# Design review: a nanobody against the bacterial toxin HicA

Target, HicA: MNIDGLKNPKNVKFEDLLKICIHYFGKPRITGSHHIFKTPWKGDPRINIQKDGKMAKPYQVKMVLRALEKLEEKHGS

Starting nanobody, numbered sequentially along its chain: EVQLVESGGGVVQPGGSLRLSCAASGFTFSYYGMSWVRQAPGKGPEWVSYISFLGKRKRYADSVKGRFTISRDNSKNTLYLQMNSLRPEDTALYYCAKPDGPLDRRWGDLSSQGTLVTVSS

Co-folded model of the target and the binder:
Amino acid sequence: MNIDGLKNPKNVKFEDLLKICIHYFGKPRITGSHHIFKTPWKGDPRINIQKDGKMAKPYQVKMVLRALEKLEEKHGS
Amino acid sequence: EVQLVESGGGVVQPGGSLRLSCAASGFTFSYYGMSWVRQAPGKGPEWVSYISFLGKRKRYADSVKGRFTISRDNSKNTLYLQMNSLRPEDTALYYCAKPDGPLDRRWGDLSSQGTLVTVSS
């Protein structure tokens, strides 16, 4: 999906969010329904995503977007 | 197959303007920061401008600051360079460039044809 789609957190499919997270943060650790990703920083935002049917949970989409913004800021100097 | 196709070059007088476009295909365009790179006759490649994957950070070579504006339209998979107040020194073959990784700011290989900009009286 186009990454700008994350700005509409209620309309994000889990599969699309998972692909985005893998692309930027690599392979998740899977614990139950949770797909947990390492970040290059300590603390928040943390990346933990779960299905809600075919969709991602909106709060987790928002956290992923915050993480991508932090990643861009940190590497963009 | 990654493909980048530049267009919008041409011949203009000093002080003129051009808008370059770069059509991207074969990869998820919105995931990558993108650059414009130019190569004048007999010279090596020179980085011109960069825009980040979220579009929040833009950077320019000192030689073009204030005259050139980079932008992107992720819905059209297109990168742009608005070039104003063109000078003869801007004469070059212009390429858009994808970095090797999504977090790299350095451009990768230049495999496209480019678009020629000639600024002359």

All structures and effects on binding below are computed predictions, not measurements.

## 1. Y31L

Placed in the starting design, Y31L appeared to favor predicted binding, and the variant became the reference. The binder's tyrosine had rested against target I3, I20 and H23. Leucine traded I20 for packing against target Y24 and kept the backbone hydrogen bond to that residue. Elsewhere, binder N74 lost its backbone hydrogen bond to target N2. A compact aliphatic side chain probably fitted this largely nonpolar patch better than a ring.

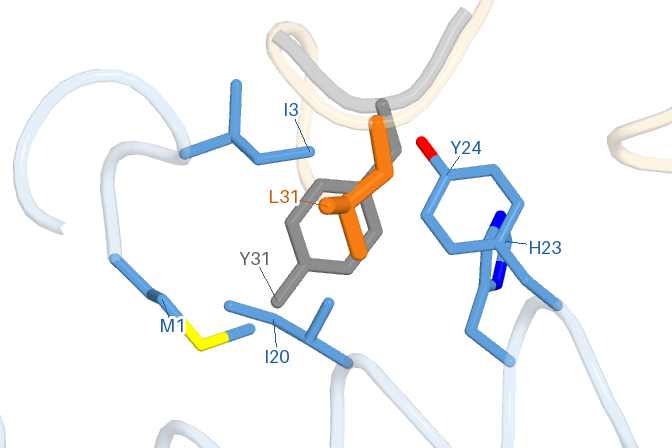
Y31L near target I3, I20, H23 and Y24, with the old side chain in gray, the new one in orange and target residues in blue. These views use one predicted model apiece and draw its polar contacts as dashes; only those that persist from model to model count as bonds in the text.

## 2. L31N

With L31N in place, the binder was predicted to bind far worse than the reference. Leucine had covered target I3, H23 and Y24, whereas the variant could not be placed reliably. Asparagine is similar in size but polar, which suggested that the patch needed hydrophobic character as well as fit.

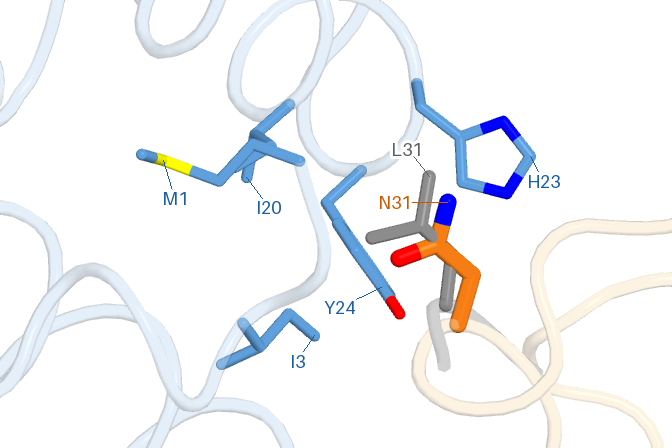
L31N beside target I3, H23 and Y24.

## 3. L31F + R105E

The binder bearing L31F + R105E fell far below the reference in the prediction. Binder L31 had nestled against target I3, H23 and Y24, while R105 only grazed target H75 and S77. No dependable complex emerged. Added bulk at 31 or negative charge near the target's glutamate-rich final helix could have contributed.

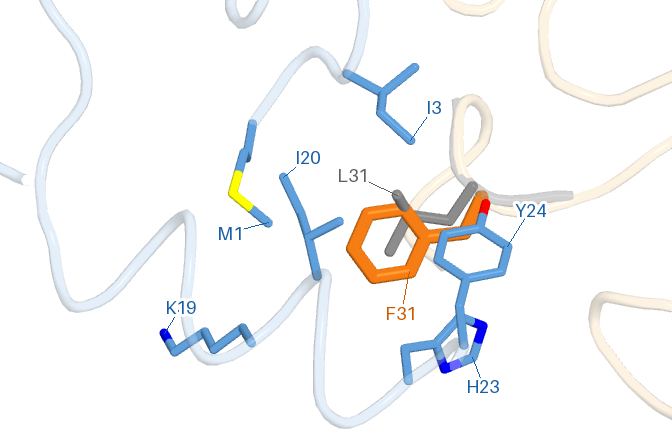
L31F beside target I3, K19, I20, H23 and Y24.

## 4. L31F + R105Y

Introduced into the reference, L31F + R105Y seemed unfavorable to modelled binding. Binder F31 kept the backbone hydrogen bond to target Y24 and the contact with H23, but its other packing shifted from I3 and Y24 to M1 and I20. Binder Y105 made no lasting contact where arginine had brushed the target's tail. Like the original tyrosine, F31 reached I20 without packing against Y24, a possible reason for the decline.

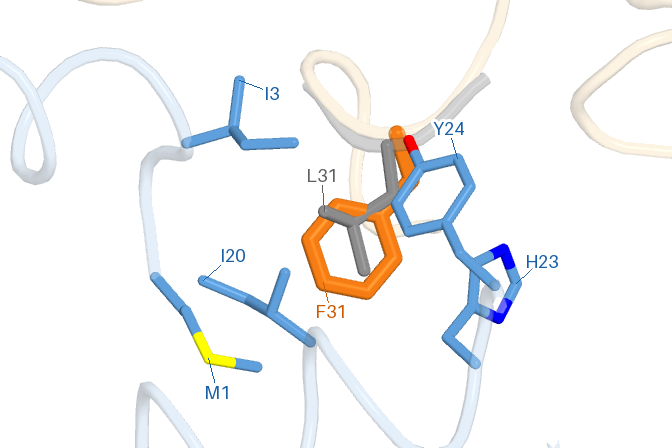
L31F beside target M1, I3, I20, H23 and Y24.

## 5. L31F + S52F

With L31F + S52F, expected binding was far weaker than for the reference. Binder S52 had hydrogen-bonded to target E72, and the variant had no credible binding position. Phenylalanine cannot make that bond and might have crowded the glutamate, although the simultaneous loss of binder L31 left the cause unresolved.

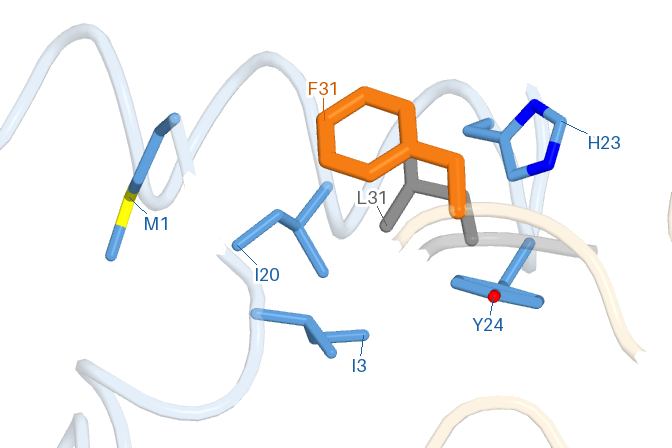
L31F beside target I3, I20, H23 and Y24.

## 6. S30I + R105T

The variant carrying S30I + R105T was computed to perform far worse than the reference. Binder S30 had sat against target N2 and I3 and hydrogen-bonded to the backbone of M1 and I3, while binder R105 was marginal. The new complex was too uncertain to read. Losing the serine hydroxyl was a plausible cause, though neither change was tested alone.

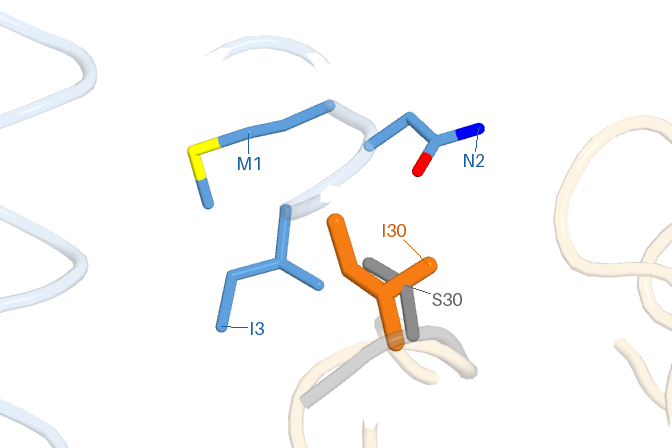
S30I, overlaid on the earlier design's pose, near target M1, N2 and I3.

## 7. L31K + L54H

In the reference background, L31K + L54H looked strongly unfavorable to predicted binding. Both binder leucines had touched target I3, and L54 also lay along target L68, E69 and E72. The variant found no convincing placement, perhaps because charged or polar groups are costly to bury against I3 and L68.

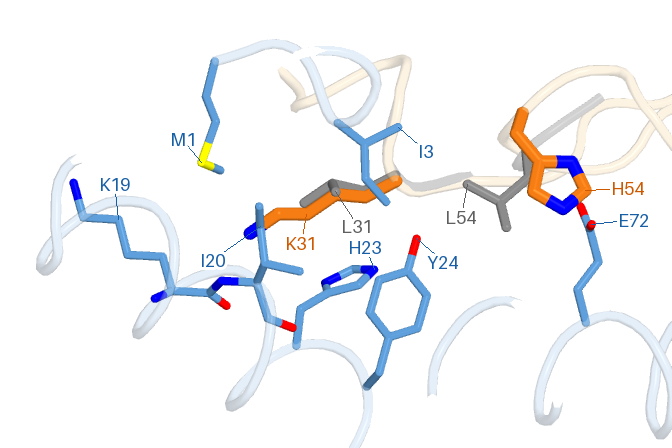
L31K + L54H, overlaid on the earlier design's pose, near target I3, H23, Y24 and E72.

## 8. Y32F

With Y32F in place, modelled binding was far poorer than for the reference. Binder Y32 had leaned against target H23, yet removing just its hydroxyl left the binding geometry uncertain. The contacts did not explain so large an effect.

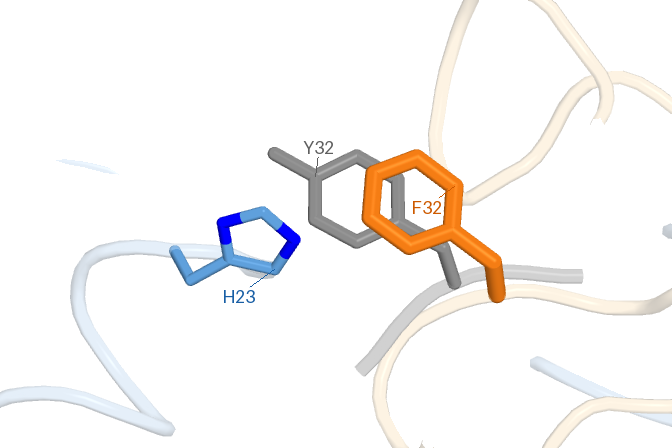
Y32F beside target H23.

## 9. K56Y + R59Q

The binder bearing K56Y + R59Q trailed the reference by a wide predicted margin. Binder K56 had skimmed target E69 and E72, and binder R59 had hydrogen-bonded to the backbone of target G76. The new contacts could not be established. Removing both positive charges may have weakened attraction to this acidic helix.

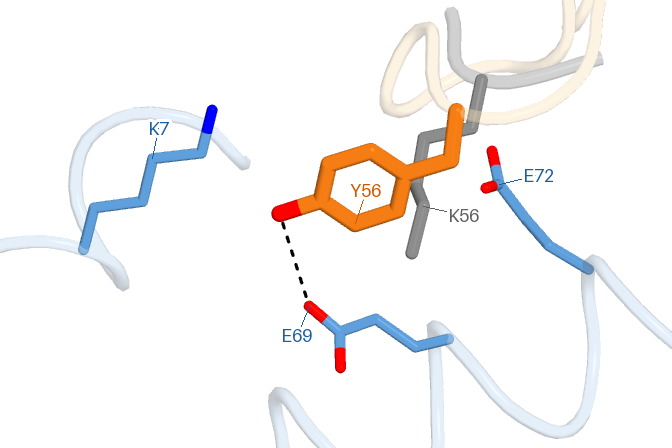
K56Y near target K7, E69 and E72.

## 10. K56R + D104G

Added to the reference, K56R + D104G appeared favorable to computed binding, and both changes were carried forward. Where lysine had hardly engaged, binder R56 lay against target E69 and E72, forming a salt bridge and a backbone hydrogen bond with E72. Binder position 104 had no persistent contact before or after. Arginine's reach and broad charged group offered the likelier explanation, but D104G could also have acted through loop shape or charge.

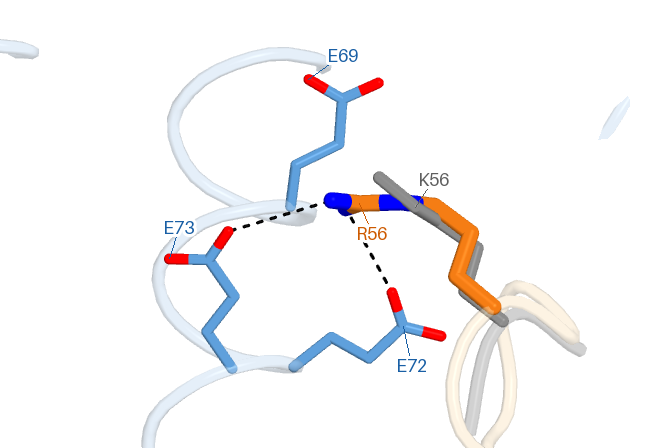
K56R beside target E69, E72 and E73.

## 11. L103Y

With L103Y, the binder was expected to bind worse than the new reference. Leucine had spanned target Y24, L71 and H75. Tyrosine kept L71 and H75 but exchanged packing against Y24 for a hydrogen bond to its backbone, and binder R57 lost contact with target G76. The new bond apparently did not repay the lost packing.

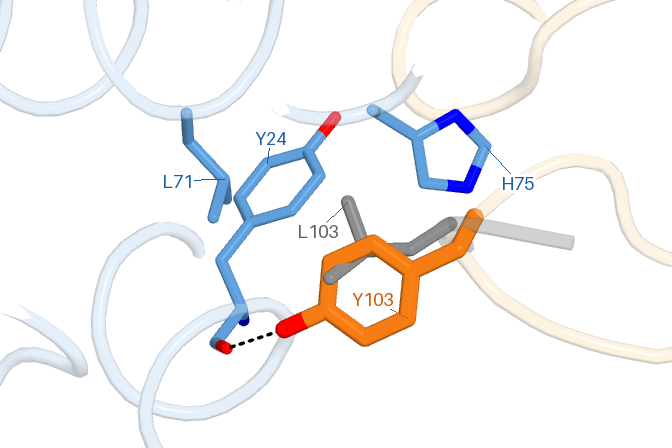
L103Y beside target Y24, L71 and H75.

## 12. L103T

The L103T variant greatly underperformed the reference in the prediction. No trustworthy arrangement replaced the leucine's fit against target Y24, L71 and H75. Threonine was probably too short and polar to bridge these helices.

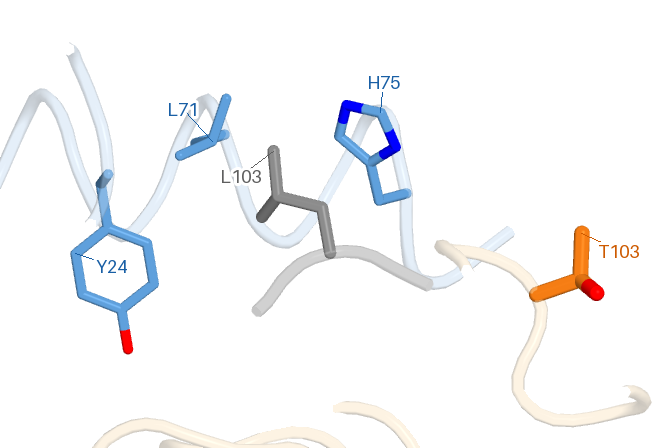
L103T, overlaid on the earlier design's pose, near target Y24, L71 and H75.

## 13. F53L

Placed in the reference, F53L seemed highly detrimental to modelled binding. The binder's ring had contacted target I3, Y24, L68 and E72, and without it the complex was poorly defined. Since leucine is also hydrophobic, the ring's size and flat shape likely mattered.

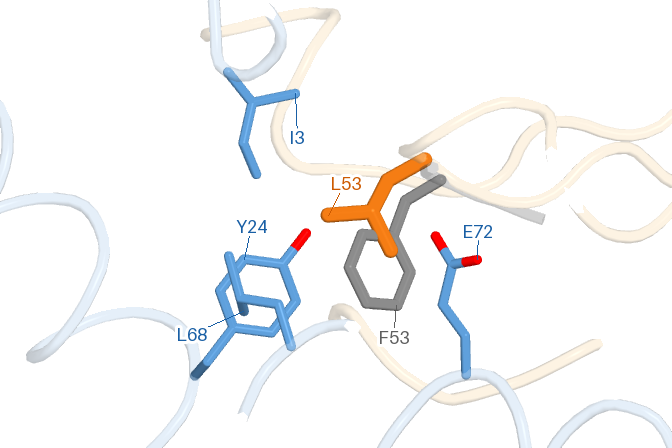
F53L among target I3, Y24, L68 and E72.

## 14. L103P + R105S

With L103P + R105S in place, predicted binding dropped far below that of the reference. Binder L103 had rested on target Y24, L71 and H75, and in this reference R105 hydrogen-bonded to the backbone of target S77. The variant had no clear orientation. Proline may have cost packing or distorted the loop, and serine may have fallen short of the target's tail.

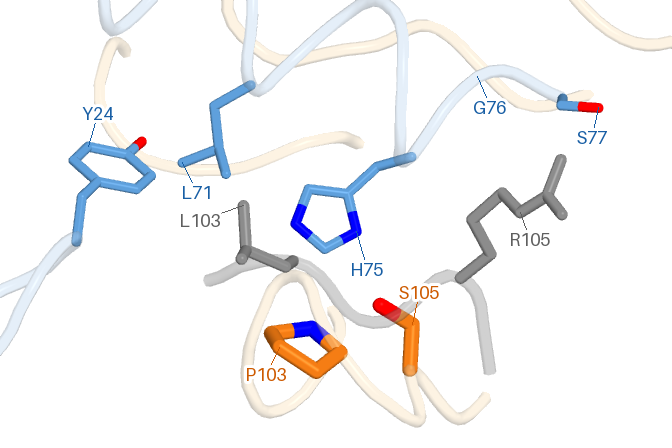
L103P + R105S near target Y24, L71, H75 and S77.

## 15. P102N + L103T

The binder bearing P102N + L103T was computed to fare far worse than the reference. Binder P102 had lain against target H23 and Y24, next to L103, but the replacements could not be located with confidence. L103T alone had already caused a large decline, so little could be learned about P102N.

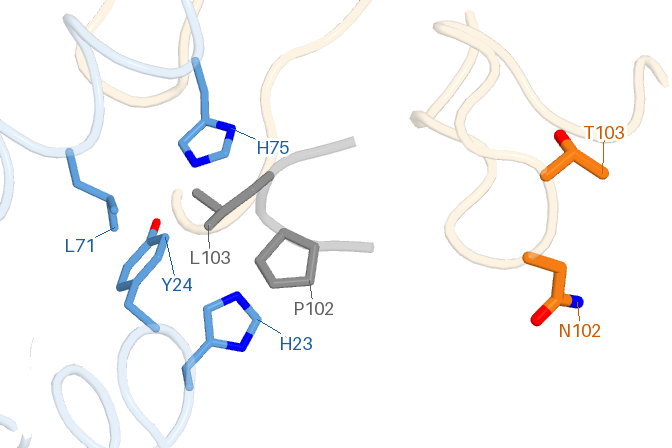
P102N + L103T, overlaid on the earlier design's pose, near target H23, Y24, L71 and H75.

## 16. G33S + R57Q

Introduced into the reference, G33S + R57Q appeared to improve predicted binding, and both changes were kept. Binder position 33 made no stable contact in either form. Binder Q57 retained the arginine's packing against target E72 and G76 but not E73. These contacts did not account for the gain, and neither change could be credited alone.

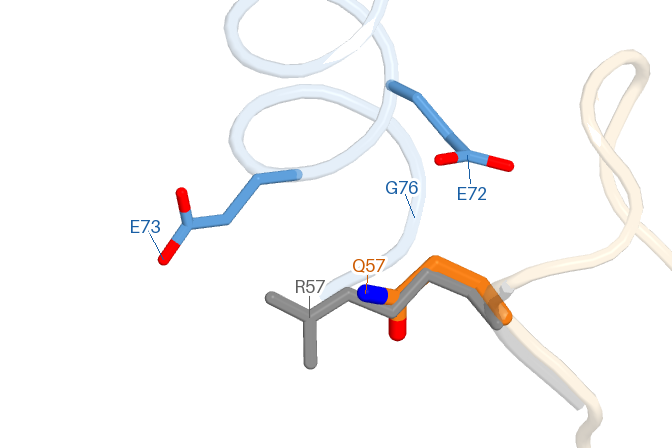
R57Q beside target E72, E73 and G76.

## 17. S30V + G55N

With S30V + G55N, the binder was expected to bind far worse than the updated reference. Binder S30 had hydrogen-bonded to the backbone of target I3, and the backbone of binder G55 to target E72. No reliable complex was obtained. Valine, like isoleucine earlier, lacked the hydroxyl, and replacing glycine may have disturbed the turn around E72.

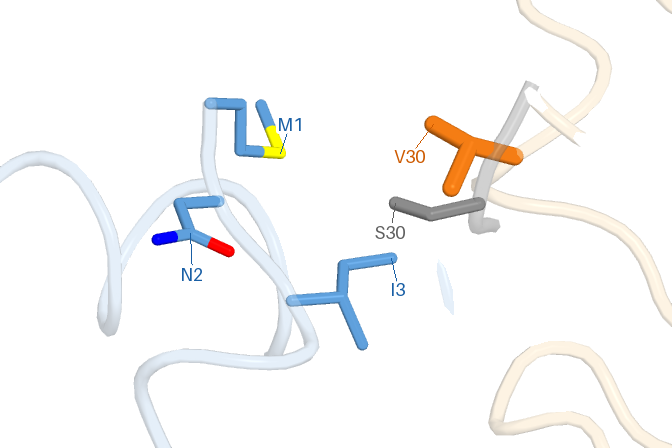
S30V near target M1, N2 and I3.

## The best design and what HicA wants

The best design carried Y31L + G33S + K56R + R57Q + D104G. It was predicted to bind far better than the start, with moderate confidence in its interface.

Final sequence: EVQLVESGGGVVQPGGSLRLSCAASGFTFSLYSMSWVRQAPGKGPEWVSYISFLGRQKRYADSVKGRFTISRDNSKNTLYLQMNSLRPEDTALYYCAKPDGPLGRRWGDLSSQGTLVTVSS

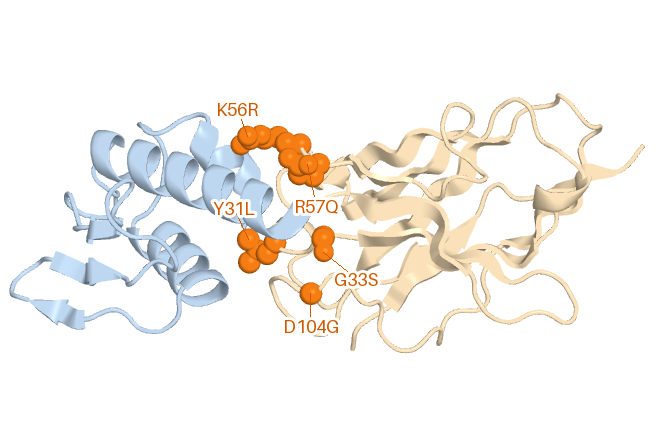
The final complex, with the target in pale blue, the binder in pale orange and side chains that differ from the start as orange spheres.

The predictions favored closely fitted hydrophobic side chains over target I3, H23, Y24, L68 and L71. On the binder, that meant leucine at 31 and 103 and phenylalanine at 53, with Y32 retaining its hydroxyl. Binder L54 and P102 also covered this surface, although neither was changed alone.

Around target E69 and E72, the favored design offered hydrogen bonds from binder S52 and the backbone of residues 54 to 56, with salt bridges from R56 and packing from Q57. The small, polar binder S30 held the backbone near the target's N-terminus.

The predictions argued against aromatic or polar replacements at binder positions 31 and 103, and against shrinking F53. On the weaker evidence of paired changes, they also discouraged replacing binder S30, S52 or G55 with bulkier residues, or removing the positive charges at 56 and 59.